# Tuning a nanobody against a Burkholderiaceae carrier domain-containing protein

The starting design was a 125-residue nanobody modelled on a largely helical face of a carrier domain-containing protein from Burkholderiaceae. All structures and binding outcomes here were computed, not measured.

Target sequence: MKADLRSIISETACLDVPVASLSDTDDLYAVGLSSLGTIRVMLAIEEALGIEIPAELITFDLFQSIESLARMLASLKQDRRTECAPFAAMQRRE

Starting nanobody: QVQLQESGGGLVQAGGSLRLSCTTSGFGSSIRPMSWFRQAPGEEREFVGEIRYLLDITRYADSVKGRFTISRDNAKNTFYLQMNSLKTEDTAVYYCARLSVRTRDPDNPEDYDPWGQGTQVTVSS

Predicted starting complex, target first:
């Protein structure tokens, strides 16, 4: 997951530093992520997944770091698994 | 323009194994879901399996499940179809294809562009 994210960001975000120099929690906005860069990164993520990301997940804080993007993708994996195996495991009594 | 090239096809005896490769190249070759399809003479293209990047999800047609495995190489723009326990009914031209639409169900050939040229797999009894 994060290796693919780093590849996408390296190819699309046009940061001021190489992505290899960043930790997962480093602030992407601080190293040159622009409004256009966020659009390019999101489009590339949607292309890699082959689905649209729900608009409510696309927030300013989403693009803060590699870690924040990875957490959003992990939440989609849960939703995709729920669609393949109906909500029985998650929709049972809480 | 993105181009796909399959390789690794050939003649194999039933029960044998083959490994197919699909290499992507060309301008604008971004990461997208990739699939294998196959086509026997006189038949429509049949979904074999898919791989989606980022989440590394794979899915297979029931006819090949447990015998075929899709994988990829992160260092190269290449993905693979490992075919084990081959049967004569697996004889077909195998195509790799790149998903061109957003869908949770990638089994429709019309959703793919581009396609590779195909590689022949022949399983003899």
């Amino acid at each position: 997951m994060k290796a693919d994210l780093r590849s996408i960001i390296s190819e699309t975000a046009c940061l001021d530093v190489p992505v290899a120099s960043l930790s997962d929690t480093d602030d992407l906005y601080a190293v040159g992520l622009s409004s256009l860069g966020t659009i390019r990164v999101m489009l590339a993520i949607e292309e890699a997944l082959g689905i649209e990301i729900p608009a409510e997940l696309i927030t300013f804080d989403l693009f803060q770091s590699i870690e924040s993007l990875a957490r959003m993708l992990a939440s989609l994996k849960q939703d995709r698994r729920t669609e393949c195996a109906p909500f029985a495991a998650m929709q049972r009594r809480e | 323009q993105v181009q796909l090239q399959e390789s690794g096809g050939g003649l194999v005896q039933a029960g044998g194994s083959l490994r197919l490769s699909c290499t992507t190249s060309g301008f604008g070759s971004s990461i997208r879901p990739m699939s294998w399809f196959r086509q026997a003479p006189g038949e429509e293209r049949e979904f074999v399996g898919e791989i989606r990047y980022l989440l590394d999800i794979t899915r297979y047609a029931d006819s090949v499940k447990g015998r075929f495995t899709i994988s990829r190489d992160n260092a190269k723009n290449t993905f693979y179809l490992q075919m084990n326990s081959l049967k004569t009914e697996d004889t077909a031209v195998y195509y790799c294809a790149r998903l061109s639409v957003r869908t949770r169900d990638p089994d429709n050939p019309e959703d793919y562009d581009p396609w590779g040229q195909g590689t022949q797999v022949t399983v003899s009894s």

Numbering runs sequentially along each chain, without an antibody scheme. Target residues are always labelled as such, and all others belong to the binder.

The three CDRs gathered around the end of a target helix and the loop after it. In CDR1, S30 and R32 engaged target E47, while I31 made a backbone hydrogen bond with target A48. In CDR2, L54 and L55 rested on a hydrophobic patch including target L49 and L73, and R52 hydrogen-bonded to the backbone of target L49. In CDR3, R102 lay along target G50, I51 and E52, and T103 paired backbone to backbone with target G50. Framework residue R72 formed a salt bridge with target D4.

Each trial was compared with the parent, meaning the best design up to that point.

## 1. R102S

With R102S in place, the binder was predicted to bind about as well as the parent, which was retained. The arginine had stretched along target G50, I51 and E52, whereas serine reached only target I51. The long side chain's extra contacts apparently added little.

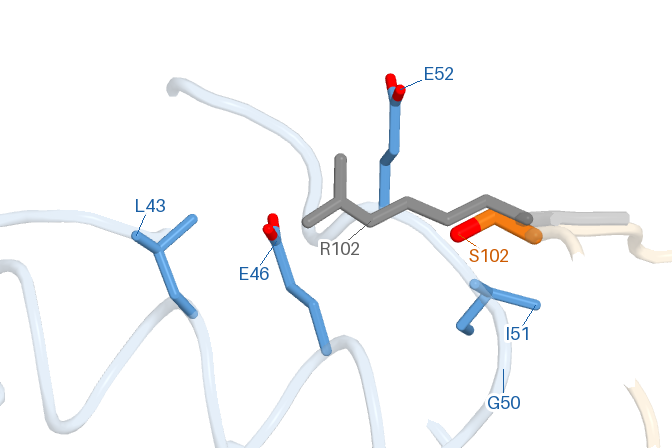
R102S beside target G50, I51 and E52, with the old side chain gray, the new one orange and target residues blue. Only one of the repeated predictions is pictured each time, with dashes for its possible hydrogen bonds; only those that persist from model to model count as bonds in the text.

## 2. D107S

With D107S, predicted binding improved, and the variant became the parent. Neither residue at this CDR3 position made steady contact with the target, so contacts do not explain the gain. Removing a negative charge may have affected the loop's shape or electrostatics.

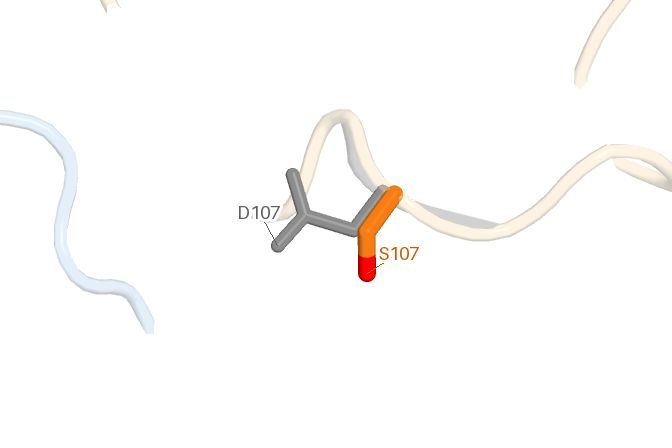
D107S, with the old binder laid onto the new pose and no target residue close enough to draw.

## 3. Y53A

Once the binder took on Y53A, its modelled engagement was enhanced, and the mutation was carried forward. This CDR2 tyrosine had only grazed target D4, A48 and L49, and alanine grazed just target D4. Nearby, I31 gained packing against target D4, while S30 and L54 lost hydrogen bonds and L55 stopped packing against target K77. Removing a bulky, little-used ring may have let the loops settle more comfortably.

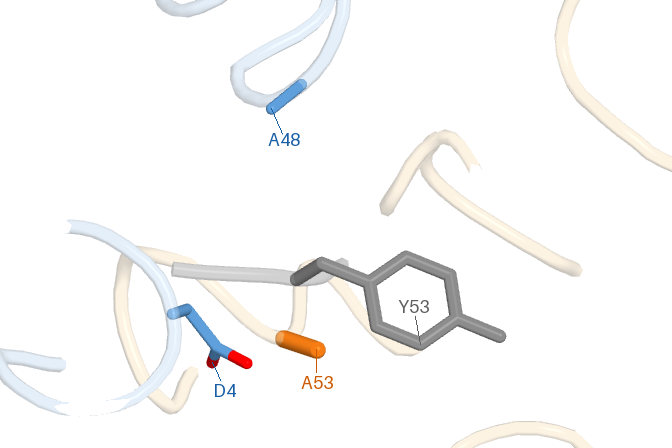
Y53A near target D4 and A48.

## 4. R52Y, R102I and R104K

Between the parent and the variant carrying R52Y, R102I and R104K, the better predicted binder was the parent, by far. R52 had bonded to the backbone of target L49, R102 had formed a salt bridge with target E46, and R104 had leaned on target E83. The variant could not be placed reliably. Losing arginine's hydrogen-bond donors may have mattered, but no single mutation can be blamed.

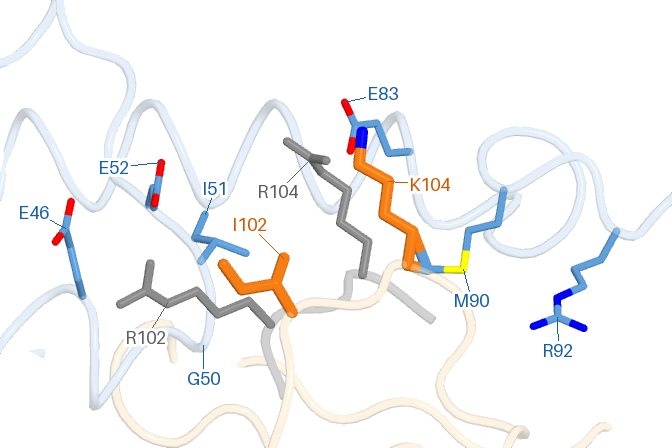
R102I and R104K with target residues including E46, I51 and E83.

## 5. R59H

The computed affinity of the R59H variant came out behind the parent's. This CDR2 arginine had no steady partner, while histidine packed against target P86. The pose shifted, restoring contacts from L54 to target D4 and from L55 to target K77. The added contacts apparently came with a less favorable overall fit.

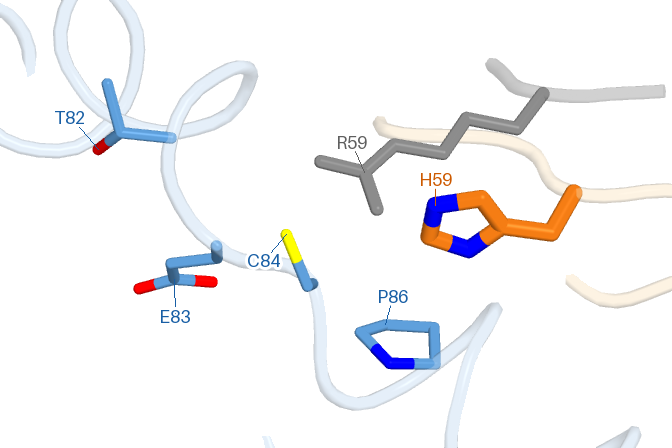
R59H near target T82, E83, C84 and P86.

## 6. L55Y, T103M and R104Y

Given L55Y, T103M and R104Y, expected binding was greatly diminished. In the parent, L55 covered target L49 and L73, T103 bonded to the backbone of target G50, and R104 touched target E83. No trustworthy pose emerged for the variant. Tyrosine may have crowded the leucine's patch, though the mutations were not tested separately.

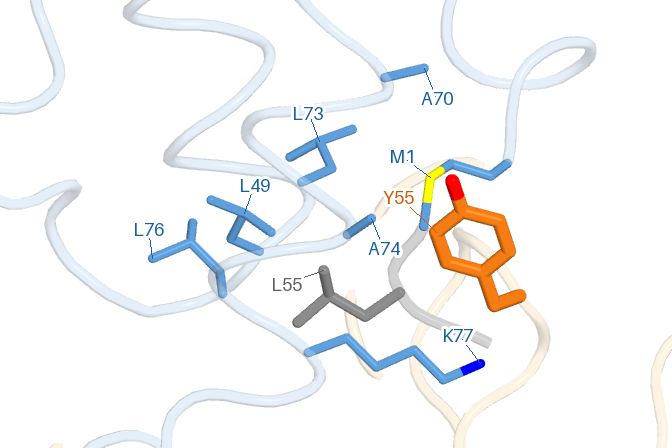
L55Y laid onto the earlier design's pose, near target L49, L73 and K77.

## 7. L99D

With L99D in place, the binder was predicted to bind far worse. This CDR3 leucine had only brushed target G50, yet the variant had no dependable pose. Leucine may support the loop's own structure, and a carboxylate would be costly to bury beside the target's backbone.

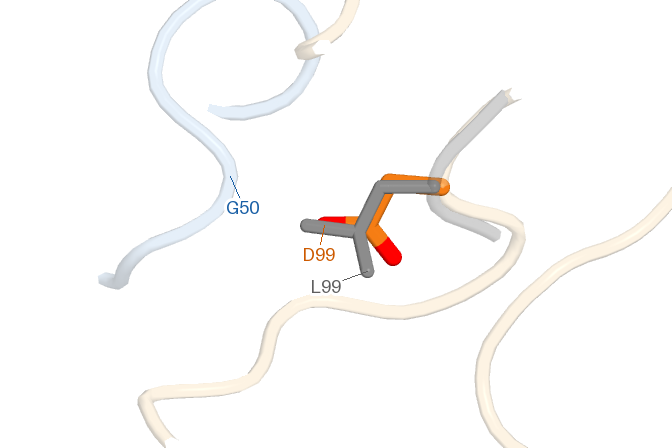
L99D laid onto the earlier design's pose, beside target G50.

## 8. L55M

With L55M, predicted binding suffered badly. Leucine had packed against target L49 and L73. Methionine kept the first but traded the second for target L76 and K77, with a backbone hydrogen bond to the latter. S30, I31 and L54 also regained hydrogen bonds. These did not compensate, suggesting that branched leucine suited the patch better than a longer, more flexible chain.

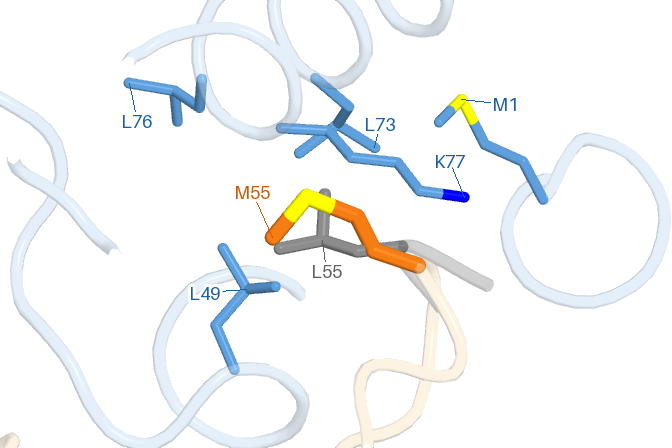
L55M among target L49, L73, L76 and K77.

## 9. R104K

When the binder took on R104K, its modelled engagement was roughly preserved, and the parent stayed. This CDR3 arginine had rested on target E83, while lysine only skimmed target I51, R80 and T82. The tolerance suggests that R104K alone did not cause the loss in trial 4.

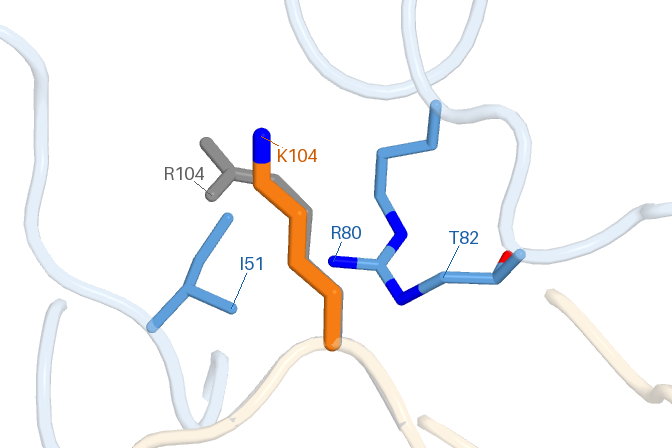
R104K near target I51, R80 and T82, with the old binder laid onto the new pose.

## 10. D105E

Of the parent and the D105E variant, the parent was the better predicted binder. The CDR3 aspartate had no steady target contact, and the longer glutamate reached a salt bridge with target R92. An ion pair so near the target's end may not repay the cost of ordering two flexible side chains.

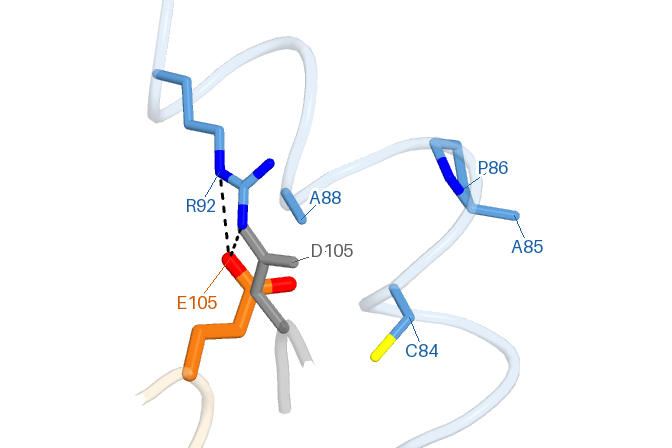
D105E near target C84, P86 and R92.

## 11. D105H

Set against the parent, the D105H variant came out behind in computed affinity. Histidine lightly touched target E83, where aspartate had no partner, and R102 lost its packing against target E46. Since both replacements fared worse, aspartate may help shape CDR3 from within.

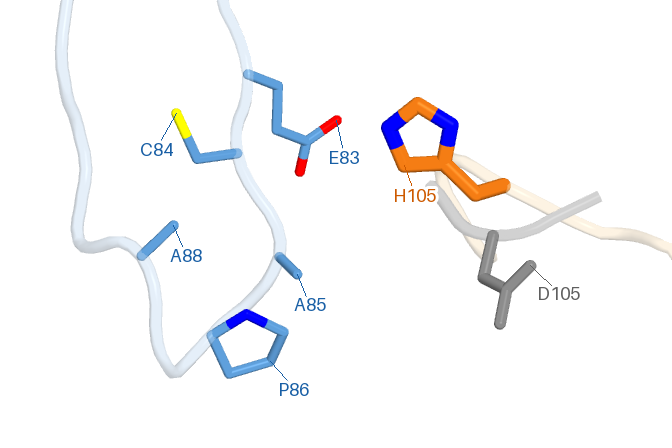
D105H near target E83, C84 and P86.

## 12. R32Y, A53P and D113E

Given R32Y, A53P and D113E, expected binding improved, and all three entered the new parent. In CDR1, Y32 gave up arginine's salt bridge with target E47 but packed against both target E47 and A48. P53, like alanine, hardly touched target D4, and CDR3 position 113 still had no steady contact. R59 gained packing against target C84, while P33 lost it against target G50. Aromatic packing or a stiffer CDR2 could have helped, but the credit belongs to the set.

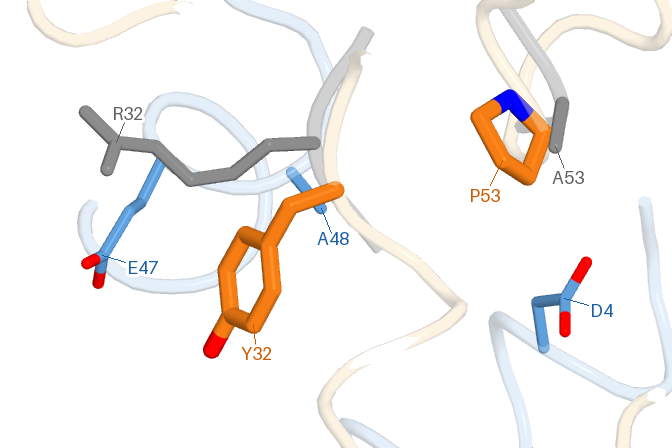
R32Y and A53P near target D4, E47 and A48.

## 13. R52K, D56W and R102H

With R52K, D56W and R102H in place, the binder was predicted to bind far worse. K52 lost arginine's hydrogen bonds to the backbone of target L49 and G50, yet stayed near the like charge of target R80. W56 made only glancing contact, as aspartate had, and H102 kept arginine's packing partners. The lost bonds are a plausible cause, although R52K was not isolated.

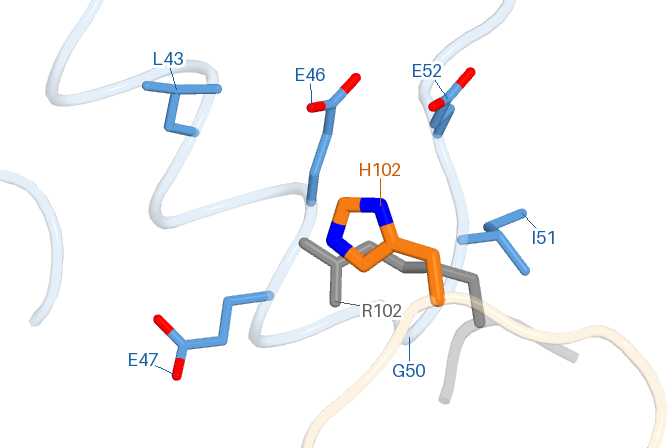
R102H beside target E46, G50, I51 and E52.

## 14. P33D, L99Y and T103S

Under P33D, L99Y and T103S, predicted binding suffered heavily. P33 had packed against target A48, while L99 brushed target G50 and T103 bonded to its backbone. The variant found no convincing pose. New charge and bulk around this target turn may have spoiled the fit, but the individual effects are unknown.

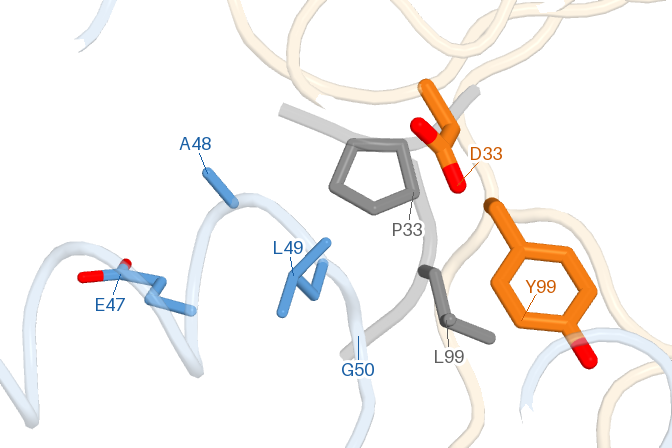
P33D and L99Y near target E47, A48, L49 and G50.

## 15. R102P

When the binder took on R102P, its modelled engagement was severely impaired. Arginine had spanned target E46, G50, I51 and E52, whereas proline met only target E47. The pose moved, and Y32 and P33 lost their packing. Because serine had been tolerated here in an earlier parent, proline's constrained backbone is a likelier cause than the missing arginine.

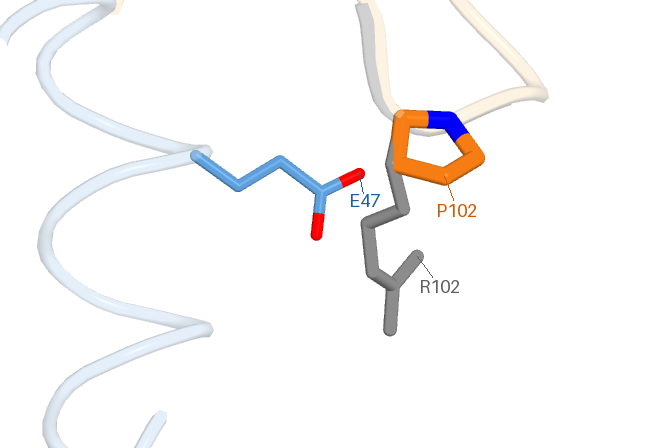
R102P beside target E47, with the old binder laid onto the new pose.

## 16. L54H

Of the parent and the L54H variant, the parent was by far the better predicted binder. Leucine had nestled against target A48, L49 and L73, and with histidine the complex could not be modelled confidently. A polar, flat ring probably suited this nonpolar patch poorly.

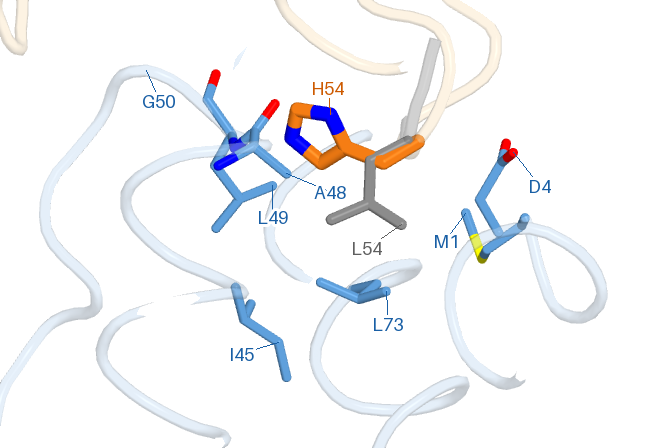
L54H laid onto the earlier design's pose, near target A48, L49 and L73.

## 17. I31R, I57T and R102P

The computed affinity of the variant with I31R, I57T and R102P came out far behind. I31 had packed against target D4, I8 and A48, and I57 against target K77 and R80. In a shifted pose, R31 instead formed a salt bridge with target E11, and T57 hydrogen-bonded to target R80. P102 left the target loop and only grazed target E47. R102P alone had been very damaging, so the other two mutations cannot be judged.

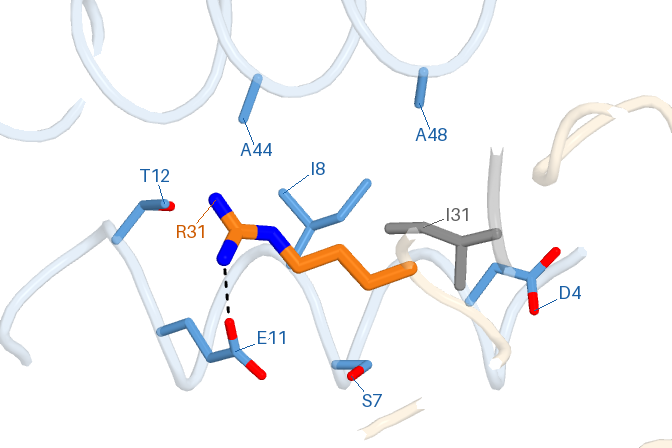
I31R near target D4, I8, E11 and A48.

## 18. I57M

Given I57M, expected binding was essentially unaltered, and the parent was kept. This CDR2 isoleucine had touched target K77 and R80, while methionine held only the former. L54 gained packing against target I45, as I31 lost target D4 and R59 lost target C84. These changes may have balanced out.

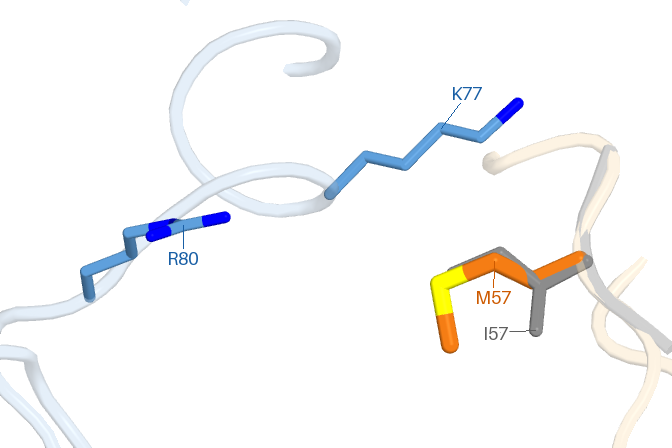
I57M beside target K77 and R80.

## The resulting design and what the target wants

The best design was the variant from trial 12, carrying R32Y, Y53P (by way of alanine), D107S and D113E. It was predicted to bind far better than the start, with moderate confidence in its modelled interface.

Final nanobody: QVQLQESGGGLVQAGGSLRLSCTTSGFGSSIYPMSWFRQAPGEEREFVGEIRPLLDITRYADSVKGRFTISRDNAKNTFYLQMNSLKTEDTAVYYCARLSVRTRDPSNPEDYEPWGQGTQVTVSS

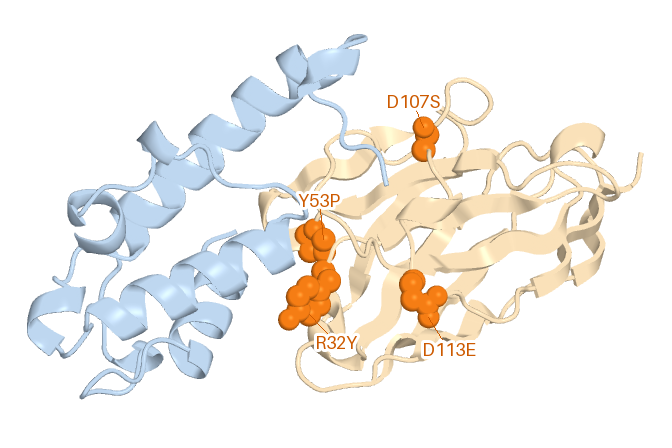
The final complex, with the target pale blue, the binder pale orange and side chains that differ from the start as orange spheres.

The predictions favor leucines at binder positions 54 and 55, covering target L49 and L73. They also favor designs that hold the backbone of target L49 and G50 through R52's side chain and T103's backbone, although neither position was changed alone. I31, Y32 and P33 supply packing around target A48. Salt bridges surround this core: E50 to target R80, R72 to target D4, R98 to target E47 and R104 to target E83.

Outside the core, the predictions prefer a compact residue at 53, serine over aspartate at 107, and the original L99 and D105. They tolerate methionine at 57, serine at 102 and lysine at 104. They disfavor histidine at 54 or 59, a longer chain at 55, an acid at 99 and proline at 102. Preserving the hydrophobic fit and loop shapes appears to count for more than adding polar contacts at the edge.